# Designing a minibinder for a Fodinibius protein

The target was a cyclic nucleotide-binding domain-containing protein from Fodinibius sp.

Target sequence: METTIERVIFLQGIELFEDISSEQLAHLAGITKSFSADAGQSLFKEGDRSQSMFILINGNVHLLRDGELRKELTESVAIGVWGFFDGEERLMSATCKEESHFLVIDRIDFYDLLEDRVQLSQGLLKYFVKRIRKLTELSDAVV

Starting binder: MSEEIERLKKRDLKILKILFEFLEKHRDDPEFQDALRLLAKVIEDNGNESNADFLKRVKKFVKR

Backbone model:
Amino acid sequence: METTIERVIFLQGIELFEDISSEQLAHLAGITKSFSADAGQSLFKEGDRSQSMFILINGNVHLLRDGELRKELTESVAIGVWGFFDGEERLMSATCKEESHFLVIDRIDFYDLLEDRVQLSQGLLKYFVKRIRKLTELSDAVV
Amino acid sequence: MSEEIERLKKRDLKILKILFEFLEKHRDDPEFQDALRLLAKVIEDNGNESNADFLKRVKKFVKR
């Protein structure tokens, strides 16, 4: 993924960014870094400080908590979002099951971008509002 | 499952508080009024006593 345009198109498909305009995604793409990991490589471990978010381009990532597999990620998705925004510890360990490729966003760069681009904050806010509504609907459906 | 859903909602509300701090600097911008109204409603519907101050701050910027 070599051009800003290619990165914008890719980022448009990521659920976390669904309410962000292509103009703002271009700024977000500008702070992404390419990263590749080998099979068996650890991205981060439970308890580590959250300093970055990984966006899976292709590969296979296992999320584990207390030694238990919680999720297998094979499609384009943001990883490590839980502690990313507030700098808290990683909730889970993330290990690549096969060679995997990512875009990486450093927390410091992200916050600098939010300071400069308020529309980015607006888009992310809309996403999380919608996510809370969806979670409420799931809870009501179970009852 | 219900406990996990509530934990996820609590985390998302915390993230919303962080994101609101960036929007608060632009509180008078009419472009963001829909986002502020949505935020106020979701806090009202899903928040608890610990979110009361957050809700009060958000409502301050929502225009009728």

All structures and binding effects described here were predicted by computation, not measured.

Step 1. Together, p.Glu31Ser and p.Ala35Val in the binder's second helix were predicted to stabilize the complex. Glu31 had only grazed target Gln119 and Gln122, whereas Ser31 hydrogen-bonded to Gln122 through its backbone. Val35 kept alanine's contact with target Lys126 but not with Gln122. The hydrogen bond may have helped, though neither substitution was tested alone. This design became the template, the running best on which later substitutions were made.

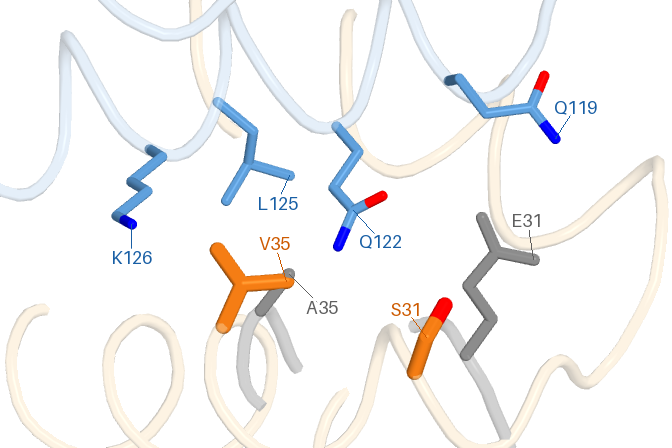
Binder p.Glu31Ser and p.Ala35Val, old side chains gray and new ones orange, with target Gln119, Gln122, Leu125 and Lys126 in blue. Here and below, any dashes link polar atoms that lie close in one sampled model; the text counts only contacts that most of the models share.

Step 2. With p.Lys9Tyr and p.Phe22Leu in the first helix, the design ranked far worse and was discarded. Tyr9 still met target Ile132 but lost lysine's contact with Leu135 and hydrogen bond to Thr136. The smaller Leu22 reached target Tyr111 and Leu114 but not Glu115, which also lost its salt bridge to binder Lys25. The helix appeared to loosen its hold toward both ends.

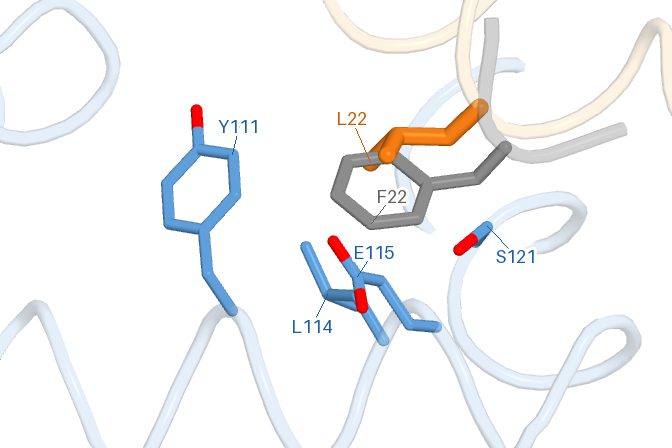
Binder p.Phe22Leu beside target Tyr111, Leu114, Glu115 and Ser121.

Step 3. The second-helix substitutions p.Lys41Glu and p.Asp45Glu left the ranking about level. Lys41 had hardly reached target Arg133, and Asp45 had no lasting partner on the target. Both glutamates formed salt bridges with that arginine, but such pairs compete with water, which may explain the lack of benefit. The template stayed.

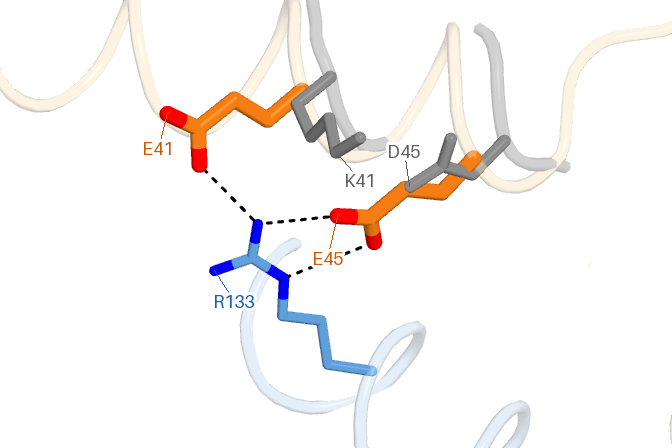
Binder p.Lys41Glu and p.Asp45Glu with target Arg133.

Step 4. A variant carrying p.Leu16Asp and p.Phe32Asn, one in each helix, was predicted to bind far worse and was dropped. Leu16 had rested against target Leu125, Phe128 and Val129, and Phe32 against target Val118 and Gln122. The variant could not be placed reliably, so its contacts were unknown. Burying a negative charge among hydrophobic side chains was a plausible cost.

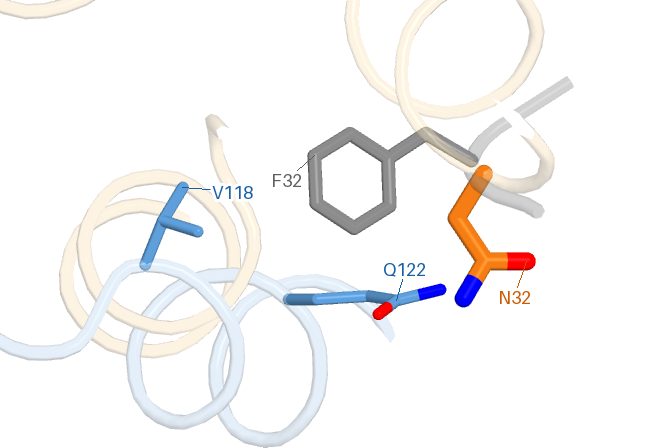
Binder p.Phe32Asn, overlaid on the earlier design's pose, near target Val118 and Gln122.

Step 5. Combining p.Leu16Ala with p.Asp45Glu ranked better, and both entered the template. Ala16 gave up leucine's hydrophobic contacts, merely brushing target Leu125, while Glu45 came just within reach of target Arg133 and Thr136. Binder Val35 gained contact with target Leu125, and binder Val42 with target Arg133, although binder Lys9 lost its hydrogen bond. A small residue at 16 may have let the second helix settle differently, but the contacts gave no clear explanation.

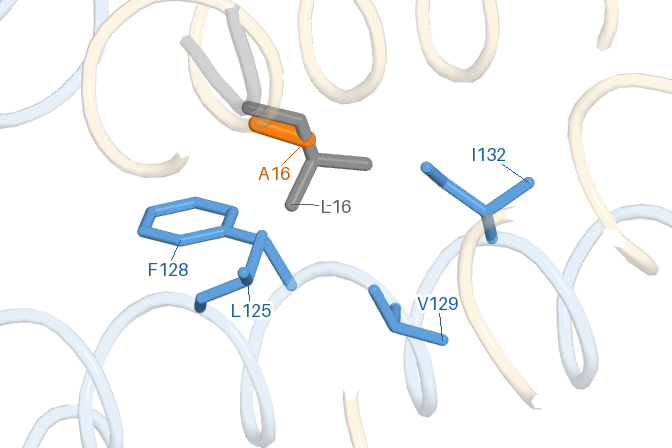
Binder p.Leu16Ala facing target Leu125, Phe128, Val129 and Ile132.

Step 6. In the first helix, p.Ile5Glu and p.Phe22Asn were predicted to destabilize the complex. Ile5 had lain against target Leu135, Leu138 and Ser139; glutamate only skimmed Leu135. Asn22 hydrogen-bonded to target Ser121 and the backbone of Leu114, but lacked the ring's packing against Tyr111, Leu114 and Glu115. The new polar bonds apparently did not repay the hydrophobic contact lost at the two sites, and neither substitution was kept.

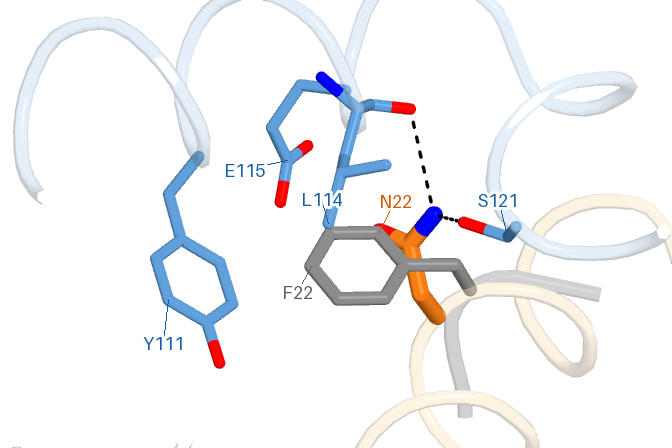
Binder p.Phe22Asn among target Tyr111, Leu114, Glu115 and Ser121.

Step 7. Predicted binding hardly moved with p.Asp12Tyr and p.Lys14His, both in the first helix. Tyr12 traded aspartate's salt bridge to target Arg131 for broader packing across Trp82, Phe128, Arg131, Ile132 and Leu135. His14 stayed against target Asp86 but lost lysine's salt bridges to Asp86 and Glu88. Added packing may have offset the missing charge pairs. The template was retained.

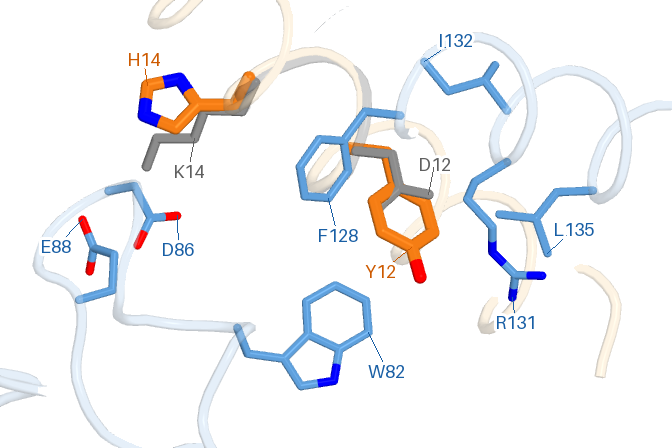
Binder p.Asp12Tyr and p.Lys14His with target Trp82, Asp86, Glu88, Phe128, Arg131, Ile132 and Leu135.

Step 8. The pair p.Lys41Glu and p.Val42Tyr ranked far worse and was set aside. In the template's second helix, Lys41 sat near the like-charged target Arg133, and Val42 nestled against target Val129, Ile132 and Arg133. No dependable binding arrangement emerged for the variant. Because Glu41 had been tolerated in step 3, the likelier problem was a tyrosine too bulky for valine's place.

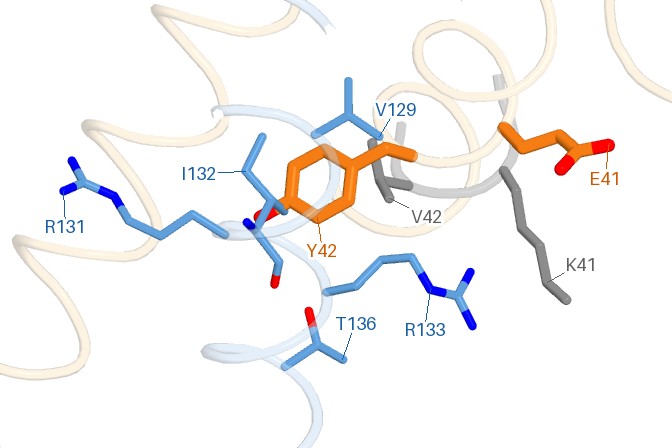
Binder p.Lys41Glu and p.Val42Tyr, superimposed on the earlier design's pose, with target Val129, Ile132 and Arg133.

Step 9. With p.Arg11Lys and p.Phe32Asn, the design was predicted to bind better and became the template. Lys11 leaned on target Trp82, as arginine had. Asn32 replaced phenylalanine's packing against target Val118 and Gln122 with a hydrogen bond to Gln122. That glutamine also gained a hydrogen bond from binder Ser31 and contact with binder Val35. Polar partners plausibly suited its amide, although the two substitutions' effects could not be separated. In hindsight, Asp16 looked the likelier liability in step 4.

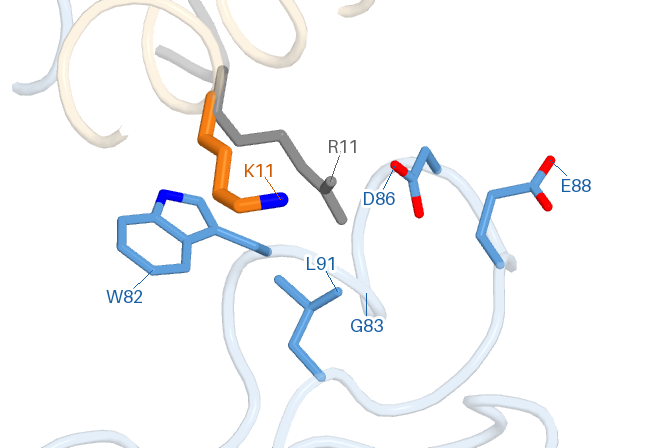
Binder p.Arg11Lys near target Trp82, Asp86, Glu88 and Leu91.

Step 10. Introducing p.Leu23Phe and p.Val35Leu, one in each helix, was predicted to destabilize the complex greatly, so neither was adopted. Leu23 had touched target Val118, Ser121 and Gln122; phenylalanine met Gln122 and Leu125. Leu35 kept valine's partners. Elsewhere, binder Ser31 lost its hydrogen bond to target Gln122, and binder Glu45 its salt bridge to target Arg133, suggesting that the added bulk displaced the second helix.

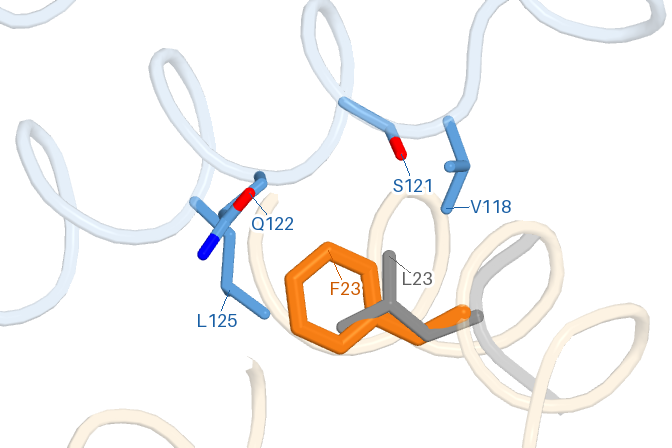
Binder p.Leu23Phe against target Val118, Ser121, Gln122 and Leu125.

Step 11. The substitutions p.Ala16Val and p.His26Ile ranked far worse, leaving the template in place. Val16 made only a glancing contact, with target Ile132 instead of Leu125. In the loop between the binder's helices, Ile26 met target Ser121 where histidine had met Val118, and binder Leu23 shifted from target Val118 to Leu125. Uncovering Val118 may have contributed, but the contacts did not account for so large a drop.

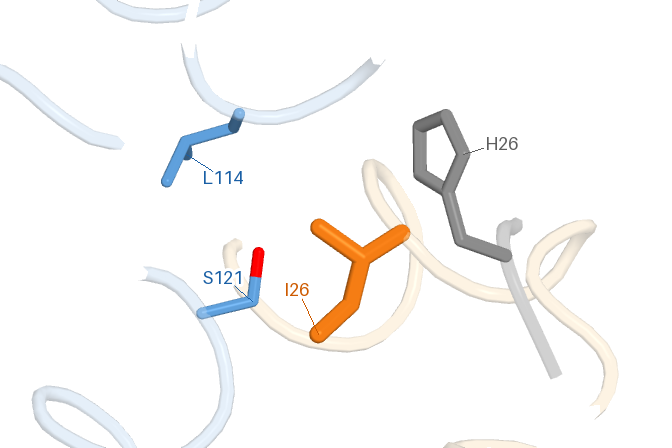
Binder p.His26Ile, with the old binder overlaid on the new pose, beside target Leu114 and Ser121.

Step 12. A design with p.Asn32Tyr and p.Val42Ala in the second helix was predicted to bind worse and went no further. Tyr32 restored aromatic contact with target Val118 and Gln122 at the expense of asparagine's hydrogen bond. Ala42 still reached target Arg133 but not Val129 or Ile132, and binder Leu38 also parted from target Val129. Either the missing hydrogen bond or the thinner hydrophobic packing could have been responsible.

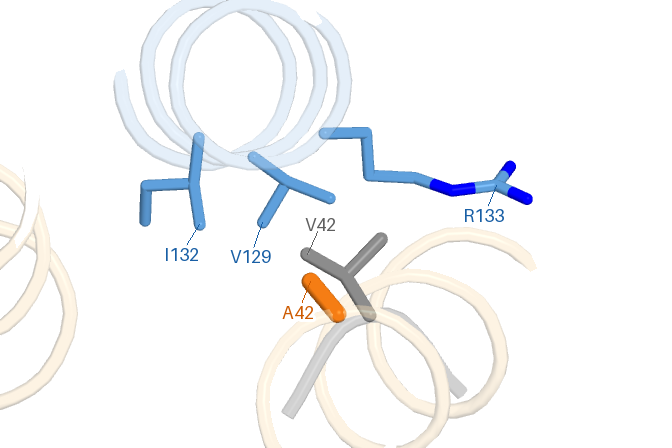
Binder p.Val42Ala opposite target Val129, Ile132 and Arg133.

Step 13. The first-helix pair p.Lys9Trp and p.Ile18Phe ranked about the same as the template and was not carried forward. Lys9 had lain along target Leu135 and Thr136; tryptophan contacted Ile132 and Leu135 and hydrogen-bonded to Thr136 and the Ile132 backbone. Phe18 kept target Tyr111 and exchanged Asp86 for Phe85. Binder Lys14 and Phe22 lost packing against target Asp86 and Tyr111, respectively, perhaps cancelling any gain.

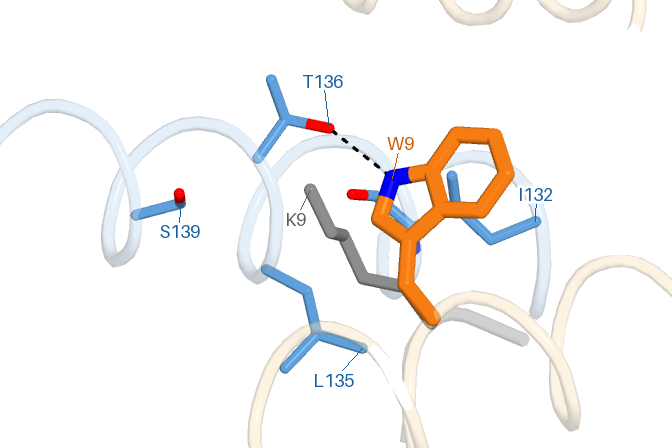
Binder p.Lys9Trp alongside target Ile132, Leu135, Thr136 and Ser139.

Step 14. Making p.Leu8Phe and p.Leu19Met had little effect on the predicted stability of the complex. Phe8 held on to target Trp82 but lost Leu135. Met19 retained target Phe85, Leu124 and Leu125 while swapping Phe128 for Leu114 and Ser121. Both first-helix positions stayed hydrophobic, which probably explained the tolerance. The template was unchanged.

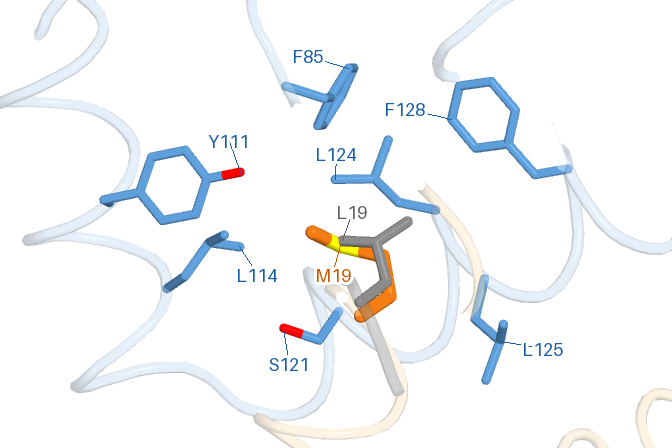
Binder p.Leu19Met amid target Phe85, Leu114, Ser121, Leu124, Leu125 and Phe128.

Step 15. With p.Lys9Ile and p.Lys11Arg, the design was predicted to bind about as well as the template, which was kept. Ile9 preserved contact with target Leu135 but not Thr136. Arg11, the starting residue restored, touched target Leu91 as well as Trp82. Either long, positive side chain seemed able to lie against that tryptophan, hinting that Asn32 had mattered more in step 9.

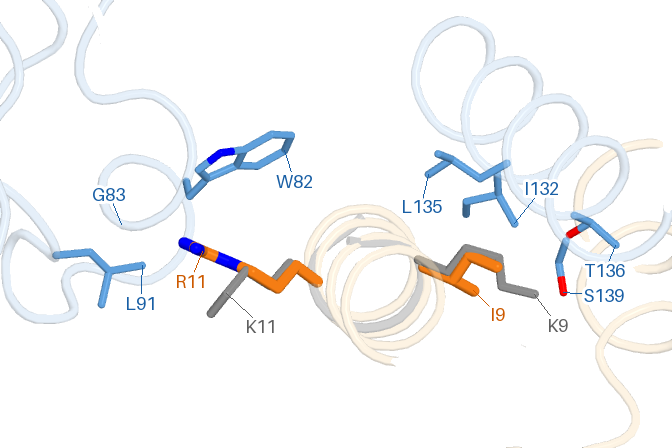
Binder p.Lys9Ile and p.Lys11Arg with target Trp82, Leu91, Leu135 and Thr136.

Step 16. Pairing p.Lys9Val with p.Phe22His produced no clear change in rank, and neither was retained. Val9 contacted target Leu135 but fell short of Thr136. His22 kept phenylalanine's contacts with target Tyr111 and Leu114, though not Glu115. Leucine had those same partners in step 2, so a flat ring may suit this site, but the accompanying substitutions and the templates differed.

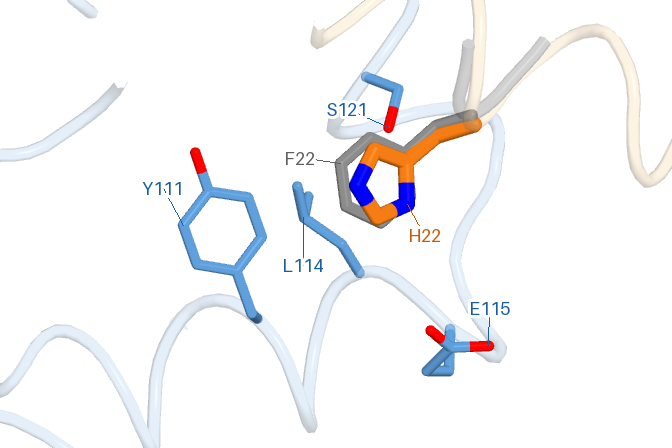
Binder p.Phe22His next to target Tyr111, Leu114, Glu115 and Ser121.

The best design overall was the template from step 9, carrying p.Arg11Lys, p.Leu16Ala, p.Glu31Ser, p.Phe32Asn, p.Ala35Val and p.Asp45Glu. It ranked far better than the starting binder, and its interface was predicted with confidence.

Final binder: MSEEIERLKKKDLKIAKILFEFLEKHRDDPSNQDVLRLLAKVIEENGNESNADFLKRVKKFVKR

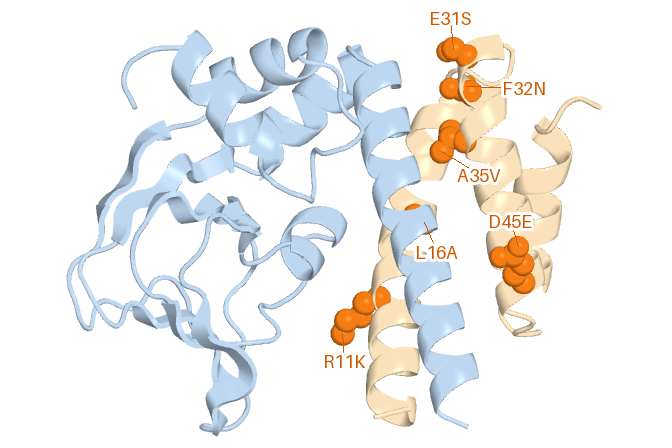
The whole final complex, with the target pale blue, the binder pale orange and side chains that differ from the start as orange spheres.

The predictions favored a binder whose first helix presented a long hydrophobic face. Binder Ile5 and Leu8 covered target Leu135, binder Ile15 and Leu19 met target Phe85 and Phe128, and binder Phe22 and Leu23 lay along the target helix from Tyr111 to Gln122. Salt bridges flanked this face, joining binder Asp12, Lys14 and Lys25 to target Arg131, Asp86 and Glu115, respectively, though the first two could be replaced together without clear cost. On the second helix, the predictions favored small polar residues at 31 and 32 to hydrogen-bond with target Gln122, and compact valines at 35 and 42. Alanine at binder position 16 was favored in combination with glutamate at 45, opposite target Arg133.

Because substitutions came in pairs, the warnings remained inferences. The predictions argued against a negative charge at binder position 16, added bulk at 23 and 35 together, tyrosine at 42, and polar replacements at 5 and 22 together. They also disfavored the binder combinations Tyr9 with Leu22, Val16 with Ile26, and Tyr32 with Ala42. Extra salt bridges or larger aromatic side chains were not, by themselves, enough to improve predicted binding.